# Fitting a minibinder to an archaeal methyltransferase

The target was a class I SAM-dependent methyltransferase from Archaea, or possibly one domain of it. The site was a mostly helical, hydrophobic surface rich in aromatic side chains.

Target sequence: MKILDIGCGNSKYLAKNAKEMVIGLDSSKLPGVDIVQNLEKTPLPFKKDEFDMIIASHVLEHISNFVPLIKEMWRITKNKGLIKIKTPFYSSWGQFNDPTHVRSFTPFTFDYFIGKNNYSHEVKKENEFNFSIKKLRIHFGVGKSKKFNWLFDPIINLNKKFYCRFFAWIFPAAEIEYELIVLK

The starting minibinder had 68 residues and met the site with two helices.

Starting sequence: SKNLSPEERKEQERKDPMIVILMGEWMAIATAGAMALLATGDKKEAKEIIKALKRISREYAKKIRALQ

Here is the predicted structure of the unmutated complex.
């Protein structure tokens, strides 16, 4: 199982077993980084269909060249391969502390990249690339607050549309998690 | 997805205001509960507050699921 951790920093994904090969990619030369690469520059230095899984943990909020990077993540991941994404949720006050953040995320951001609605033409040509959403979860807290997610996440996630429309700013959440399946 | 028949859409539109009300009620309770947890210095009181929030969360989740 070949795994790419993009924007891995000092916290590269740890292989769960000997069958997992993890490649760490970051724009900075840090311990554990296998490839130094600017994610704003595409194409990425990988062949099509190279990876079984990509991890993008707390990196995409920094990327200005977003749509081309998503297309590259599709290209280099195998058919039915998994892309695991975690980002700050748009109502997290803490995300505004980091001056390098250039975008925020909602449960519906990746709807523009899937082929089931009228919005896809804004970011892709018909049949250019596609995904399905395996997992979409809003998390109340991160770090020490994560211990309360079992209590607060359930109702937030029962109706994400109403949460976002009416409640996200008065009962904020910290993180949103996606799992996308690559479709070729 | 959004593939509701006209009859199903009408029924969902009738239920949607109640879903919003129930979510709003829970969020208000959760906010007050979080404030109470921050205000208490007593572990026994904190456990009682968490236990109550858990029970109420389950009751609200059940009601909301029934409407969706």
């Amino acid at each position: 199982m070949k795994i790419l951790d993009i924007g891995c920093g000092n916290s590269k994904y740890l292989a769960k077993n000997a069958k997992e090969m993890v490649i760490g990619l970051d724009s900075s030369k840090l311990p554990g980084v296998d490839i130094v690469q600017n994610l704003e520059k595409t194409p990425l230095p990988f062949k099509k269909d190279e990876f079984d899984m990509i991890i993008a943990s707390h990196v995409l909020e920094h990327i200005s060249n977003f749509v081309p990077l998503i297309k590259e993540m599709w290209r280099i991941t195998k058919n039915k391969g998994l892309i695991k994404i975690k980002t700050p949720f748009y109502s997290s006050w803490g995300q505004f502390n980091d001056p390098t953040h250039v975008r925020s995320f909602t449960p519906f951001t990746f709807d523009y990249f899937i082929g089931k609605n009228n919005y896809s033409h804004e970011v892709k040509k018909e049949n250019e690339f596609n995904f399905s959403i395996k997992k979409l979860r809003i998390h109340f807290g991160v770090g020490k607050s994560k211990k309360f997610n079992w209590l607060f996440d359930p109702i937030i996630n029962l109706n994400k549309k109403f949460y976002c429309r009416f409640f996200a700013w008065i009962f904020p959440a910290a993180e949103i998690e996606y799992e996308l399946i690559v479709l070729k | 997805s959004k593939n509701l028949s006209p009859e199903e859409r009408k029924e969902q539109e009738r239920k949607d205001p109640m879903i919003v009300i129930l979510m709003g009620e829970w969020m208000a309770i959760a906010t007050a509960g979080a404030m109470a947890l921050l205000a208490t210095g007593d572990k026994k009181e904190a456990k009682e507050i968490i236990k109550a929030l858990k029970r109420i969360s389950r009751e609200y989740a059940k009601k909301i699921r029934a409407l969706q």

Nothing here was measured in a binding experiment: all structures and outcomes were computed predictions. At each step, a script chose replacements in the parent sequence, meaning the best design so far. Every replacement was in the binder, and residues numbered above 68 belong to the target.

## 1. Glu45 to Leu

Glu45, in the binder's second helix, had no stable contact with the target. Changing it to Leu left predicted affinity about the same. Leu45 made no lasting contact either, although binder Leu53 picked up target Phe152. The parent sequence was kept.

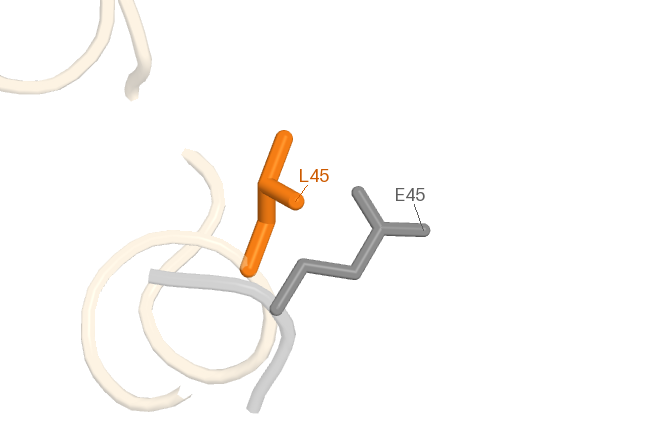
Glu45 to Leu, with the old side chain gray and the new one orange; target residues, blue in close-ups, were too distant to draw. Only one of the repeated predictions is pictured each time, with dashes for its possible hydrogen bonds; a bond that most other predictions lack is treated as absent in the text.

## 2. Thr40 to Ile

Thr40, a loop residue with no regular target partner, became Ile. The modelled interface deteriorated, and the replacement was dropped. The binder could no longer be placed reliably, perhaps because the loop's shape depended on threonine's hydroxyl group.

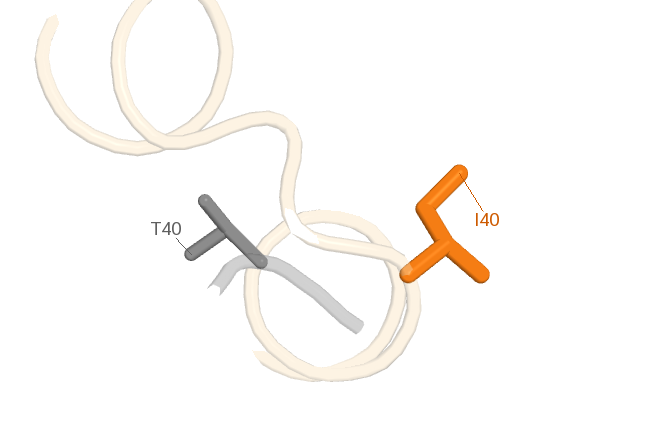
Thr40 to Ile, overlaid on the parent's pose, with no target residue near enough to draw.

## 3. Lys54 to Arg

Lys54, in the second helix, lay against target Trp150. With Arg there, predicted affinity held about level, so Lys stayed. Arg54 touched the same tryptophan, suggesting that either long, positively charged side chain could rest along its ring.

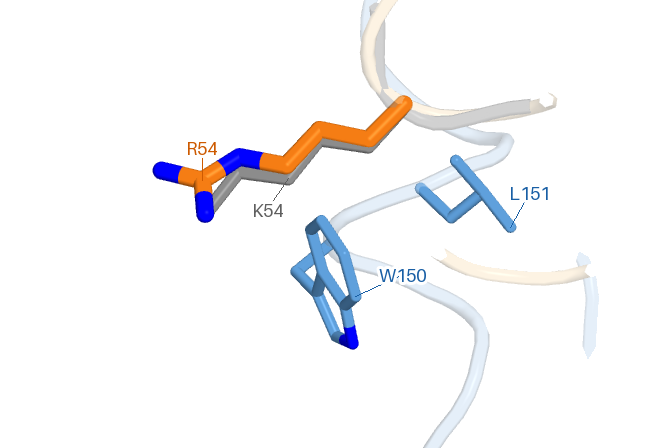
Lys54 to Arg beside target Trp150 and Leu151.

## 4. Val20 to Phe and Leu53 to Trp

Val20, in the first helix, touched target Phe162, Phe166 and Phe167, while Leu53, in the second, touched Leu151. They became Phe and Trp, respectively. Predicted affinity hardly moved, and neither replacement was kept.

The binder did shift. Phe20 retained only Phe162, whereas Trp53 met Leu151 and Phe152 and hydrogen-bonded to the Leu151 backbone. Elsewhere, the first helix gained contacts with Phe140 and Phe171 and lost some with Phe162 and Tyr163. Gains and losses may have cancelled.

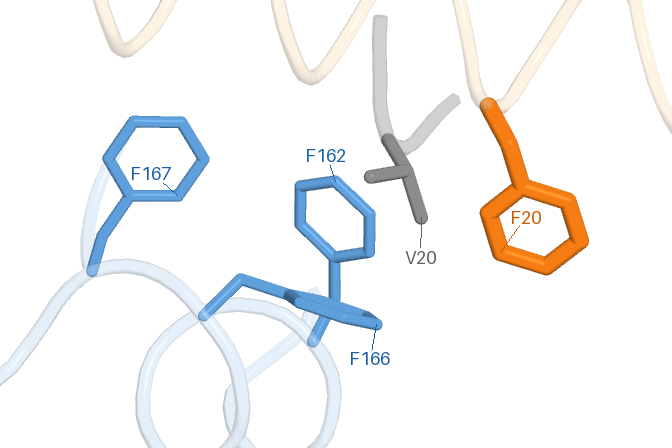
Val20 to Phe near target Phe162, Phe166 and Phe167.

## 5. Gly24 to Thr

Gly24, in the first helix, only grazed target Phe167. Replacing it with Thr was expected to reduce affinity, so Gly remained. The variant had no dependable binding position; a branched side chain probably crowded a spot where the helix passed close to the target.

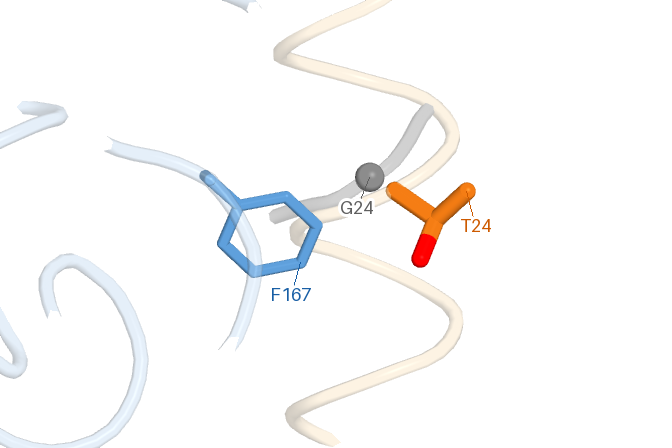
Gly24 to Thr next to target Phe167.

## 6. Leu53 to Phe

Leu53, resting on target Leu151, became Phe. Predicted affinity rose sharply, and this variant became the parent sequence. Phe53 reached both Trp150 and Leu151, while binder Gln68 stopped packing against Asn159 but kept its hydrogen bond there. In this sequence, the ring may have filled the hydrophobic space more fully.

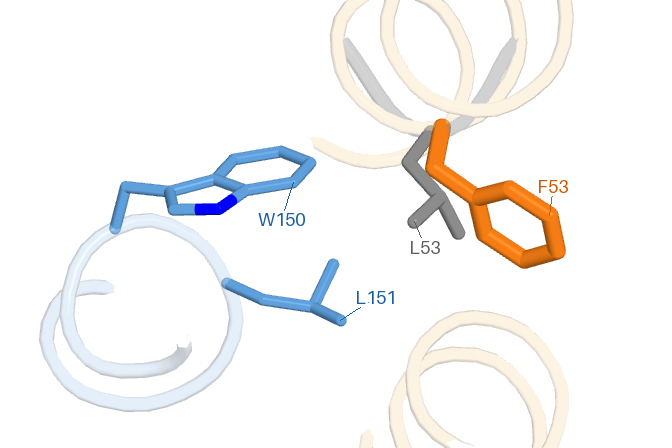
Leu53 to Phe by target Trp150 and Leu151, with the old binder overlaid on the new pose.

## 7. Glu45 to Leu

Glu45, still without a steady target partner, was changed to Leu in the new parent sequence. The modelled interface deteriorated greatly, and Glu was retained.

Leu45 stayed off the target, but contacts moved elsewhere. Binder Ala30, Ala34 and Leu37 gained Phe171, Phe140 and Phe152, respectively, while Val20 lost Phe167, Trp26 lost Pro154 and Ala30 lost Leu151. Why a previously neutral replacement did this was unclear.

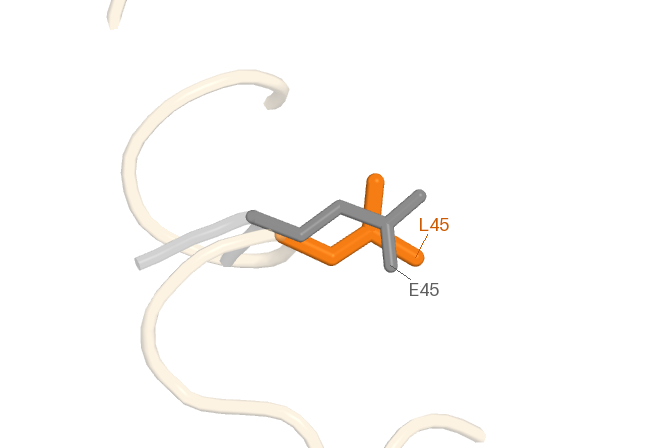
Glu45 to Leu, with the old binder overlaid on the new pose and no target residue within drawing range.

## 8. Thr40 to Ile

Loop residue Thr40, which had no lasting target contact, became Ile, now alongside Phe53. Predicted affinity fell steeply, and the variant was discarded. Again no reliable placement emerged, consistent with a role for Thr40 in the binder's own structure.

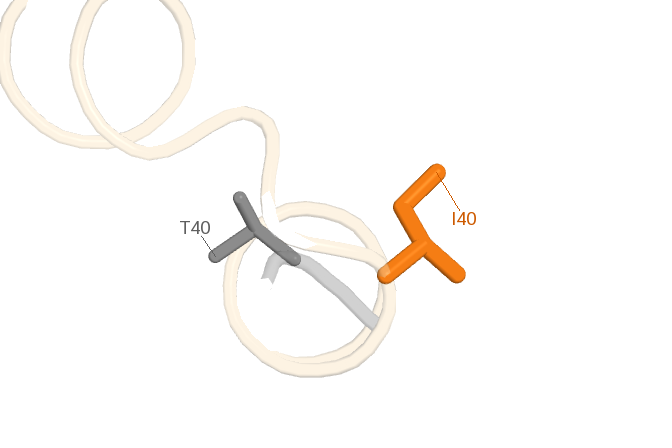
Thr40 to Ile, superimposed on the parent's pose, with no target residue close enough to show.

## 9. Gln68 to Tyr

Gln68, the binder's terminal residue, hydrogen-bonded to target Asn159. Tyr in its place was expected to reduce affinity substantially and was not adopted. Tyr68 still bonded to Asn159, but the first helix gained the same contacts as in step 7 while losing ones with Phe167, Tyr163 and Pro154. That rearrangement may have been the cost.

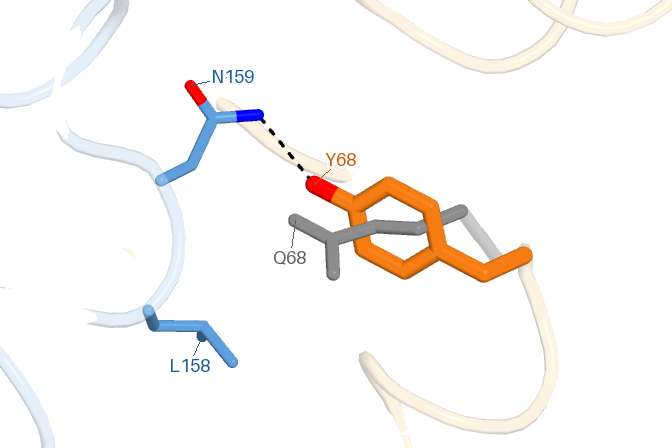
Gln68 to Tyr beside target Leu158 and Asn159.

## 10. Met18 to Gln and Ala52 to Glu

Met18 in the first helix became Gln, and Ala52 in the second became Glu. Neither original residue had consistently touched the target. The modelled interface improved, and both replacements entered the parent sequence.

The new residues made no stable target contacts either, so contacts did not explain the gain. Polar side chains may have suited exposed positions, but neither replacement could be credited alone.

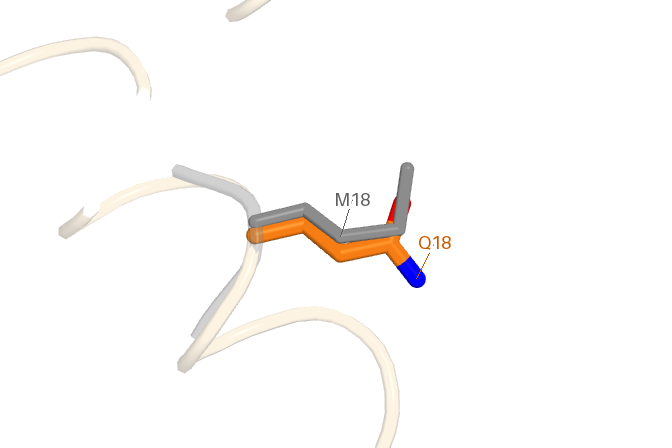
Met18 to Gln, with no target residue near enough to draw.

## 11. Glu13 to Asp

Glu13, a first-helix residue with no regular target contact, was shortened to Asp. Predicted affinity was essentially unchanged, and the parent sequence stood. Asp13 kept the charge and also stayed off the interface, which probably explained the indifference.

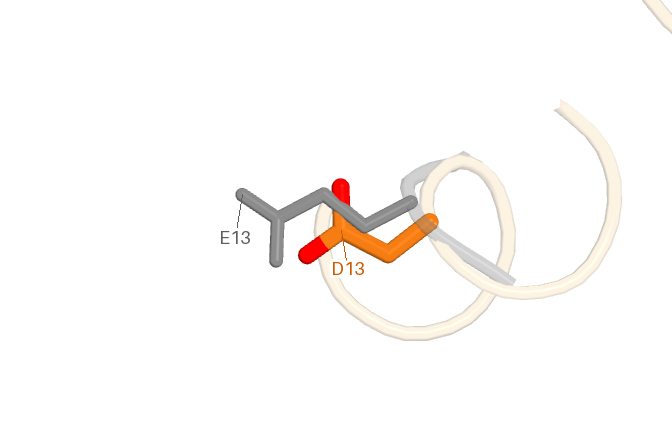
Glu13 to Asp, too far from the target for its residues to appear.

## 12. Met23 to Trp

Met23, in the first helix, nestled among target Asn159, Phe162, Tyr163 and Phe167. When it became Trp, the modelled interface deteriorated severely, so Met was kept. The variant could not be positioned with confidence. A rigid double ring was probably too bulky for a space that flexible methionine could follow.

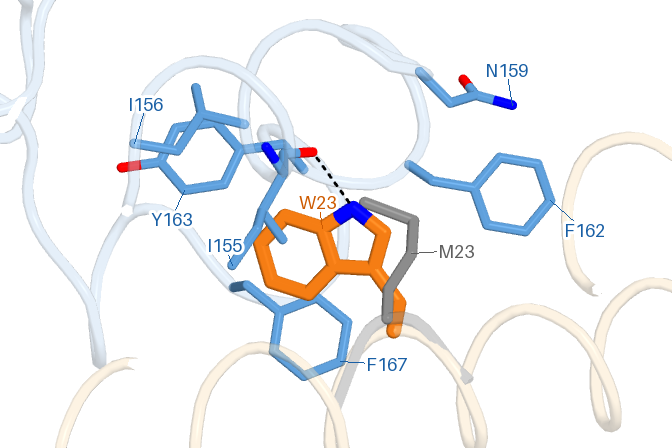
Met23 to Trp among target Ile155, Ile156, Asn159, Phe162, Tyr163 and Phe167.

## 13. Gln68 to Asp

Gln68, the hydrogen-bond partner of target Asn159, became Asp. Predicted affinity fell, and Gln stayed. Asp68 only brushed Asn159, and binder Trp26 lost Leu158. The shorter side chain seemed unable to reach far enough to bond.

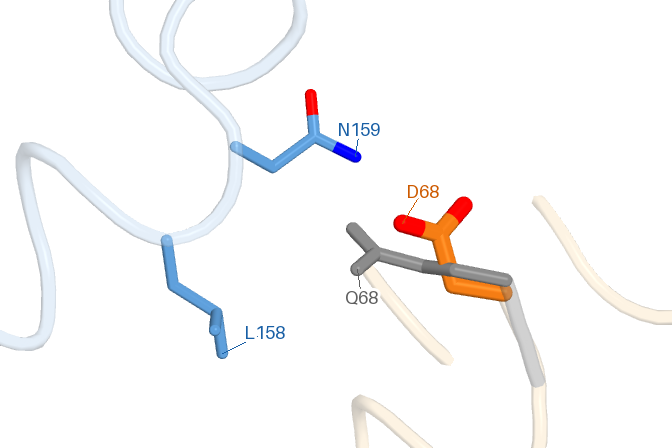
Gln68 to Asp near target Leu158 and Asn159.

## 14. Asp16 to Trp and Gly33 to Glu

In the first helix, Asp16, which lay against target Phe162, became Trp, and Gly33, which skimmed Leu151, became Glu. Together they were expected to reduce affinity greatly, and both were dropped.

Trp16 touched Phe162 and Phe166, Glu33 found no steady partner, and binder Ala30 lost Leu151. A charge beside the hydrophobic surface may have outweighed the added aromatic contact, though the two effects were not separated.

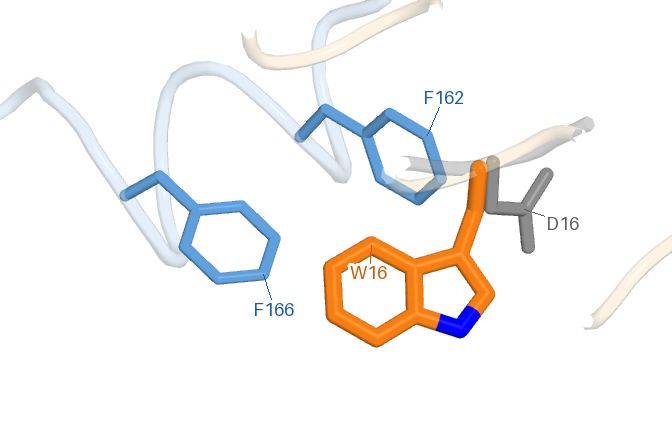
Asp16 to Trp by target Phe162 and Phe166.

## 15. Val20 to Ala and Leu37 to Ser

Val20 contacted target Phe162, Phe166 and Phe167, and Leu37, farther along the first helix, contacted Phe148. They became Ala and Ser, respectively. Predicted affinity fell a long way, leaving the parent sequence in place. No trustworthy binding arrangement emerged. Lost hydrophobic packing was the likely cause, at either position or both.

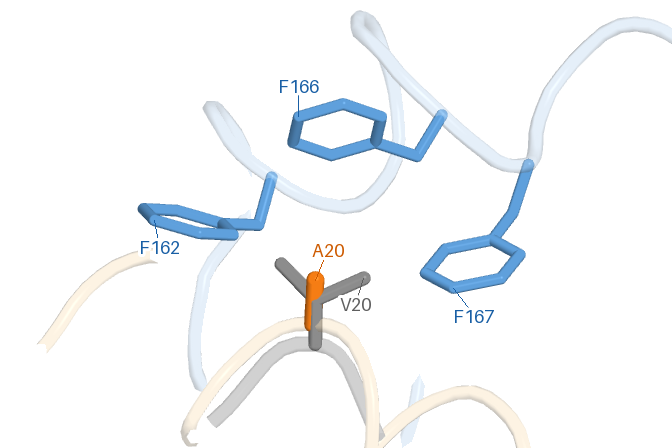
Val20 to Ala with target Phe162, Phe166 and Phe167.

## 16. Phe53 to Leu

In the current parent sequence, Phe53 made only glancing contact with target Trp150 and Leu151. Returning it to Leu was expected to enhance affinity, and the replacement was carried forward.

Leu53 settled against both residues. Phe had been strongly favored in step 6, so the preference apparently depended on context: Gln18 and Glu52 had arrived since, and may have altered how the helix sat.

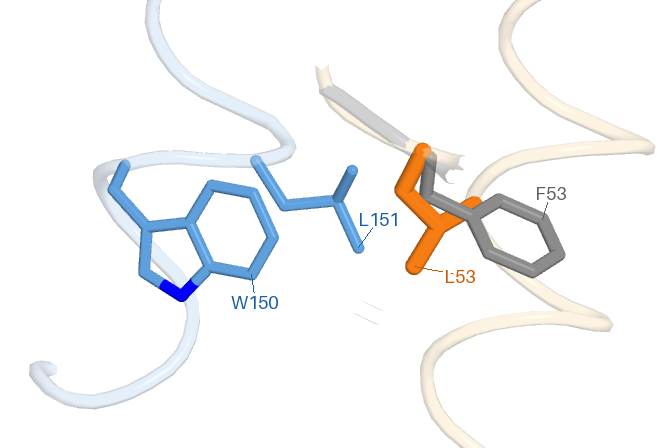
Phe53 to Leu beside target Trp150 and Leu151.

## 17. Ala30 to Glu

Ala30, in the first helix, sat against target Leu151 and Phe152. With Glu there, the modelled interface deteriorated sharply, so Ala remained. Glu30 touched the same pair, but binder Leu37 lost Phe148. Pressing a carboxylate against nonpolar side chains probably stripped it of water without offering a polar partner.

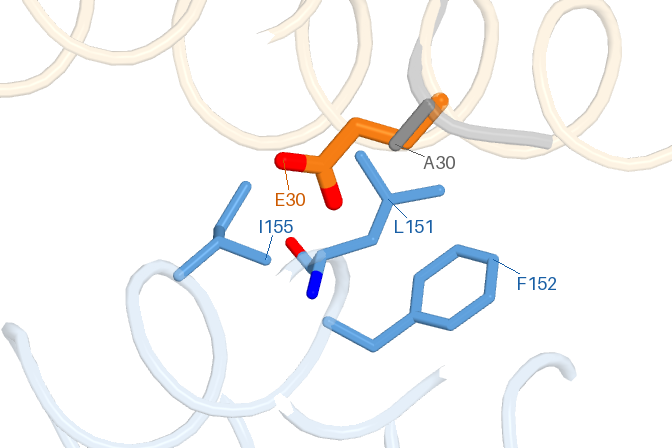
Ala30 to Glu near target Leu151, Phe152 and Ile155.

## 18. Asp16 to Tyr and Leu53 to Ile

Asp16, touching target Phe162, became Tyr, while Leu53, touching Trp150 and Leu151, became Ile. Predicted affinity fell, and neither replacement was kept.

Tyr16 retained Phe162, but Ile53 held only Trp150. Binder Leu37 lost Phe148, while Gln68 gained packing against Asn159. Isoleucine's different branching may have cost the Leu151 contact, although Tyr16 could also have contributed to the decline.

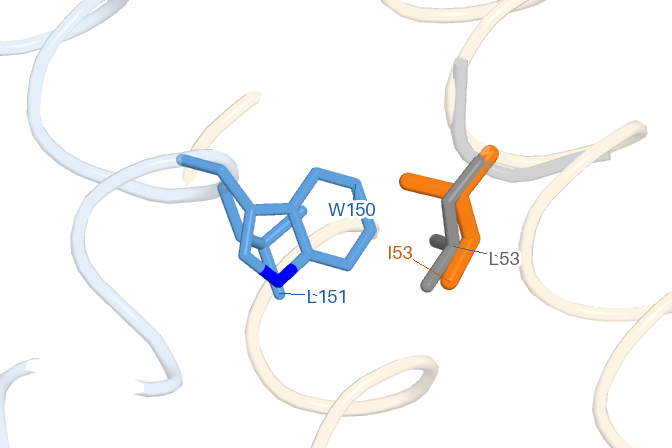
Leu53 to Ile next to target Trp150 and Leu151.

## What the predictions favored

The best design came from step 16.

Final sequence: SKNLSPEERKEQERKDPQIVILMGEWMAIATAGAMALLATGDKKEAKEIIKELKRISREYAKKIRALQ

Its interface was confidently modelled, and its predicted affinity was far above that of the start. Yet only Met18 to Gln and Ala52 to Glu distinguished the two. Neither position steadily touched the target, so their joint benefit was presumably indirect.

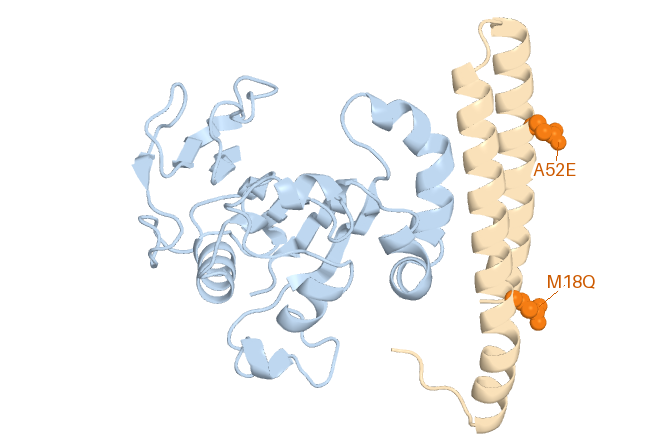
The final complex, with the target pale blue, the binder pale orange and the changed side chains, Gln18 and Glu52, as orange spheres.

The predictions favored a long hydrophobic face on the binder's first helix. Ile19, a compact Val20 and flexible Met23 and Met27 covered the target's aromatic cluster from Phe162 to Phe171, with Asp16 at its edge. The broad ring of Trp26 met Pro154, Ile155 and Leu158, while small Ala30 and Ala34, with Leu37 and Leu38, covered Phe148, Leu151 and Phe152.

On the second helix, Ile50, Leu53 and Lys54 met target Trp150, and Ile64 and Arg65 met Leu158. Position 53 did best with Leu or Phe, depending on context, when it reached both Trp150 and Leu151. Position 54 accepted Lys or Arg, and Gln was preferred at 68, where it hydrogen-bonded to Asn159.

The predictions argued against added bulk at binder positions 23 and 24, a negative charge at 30, trimming 20 and 37 together, and pairing Trp16 with Glu33. Away from the interface, they favored keeping Thr40 and Glu45 and making positions 18 and 52 polar together.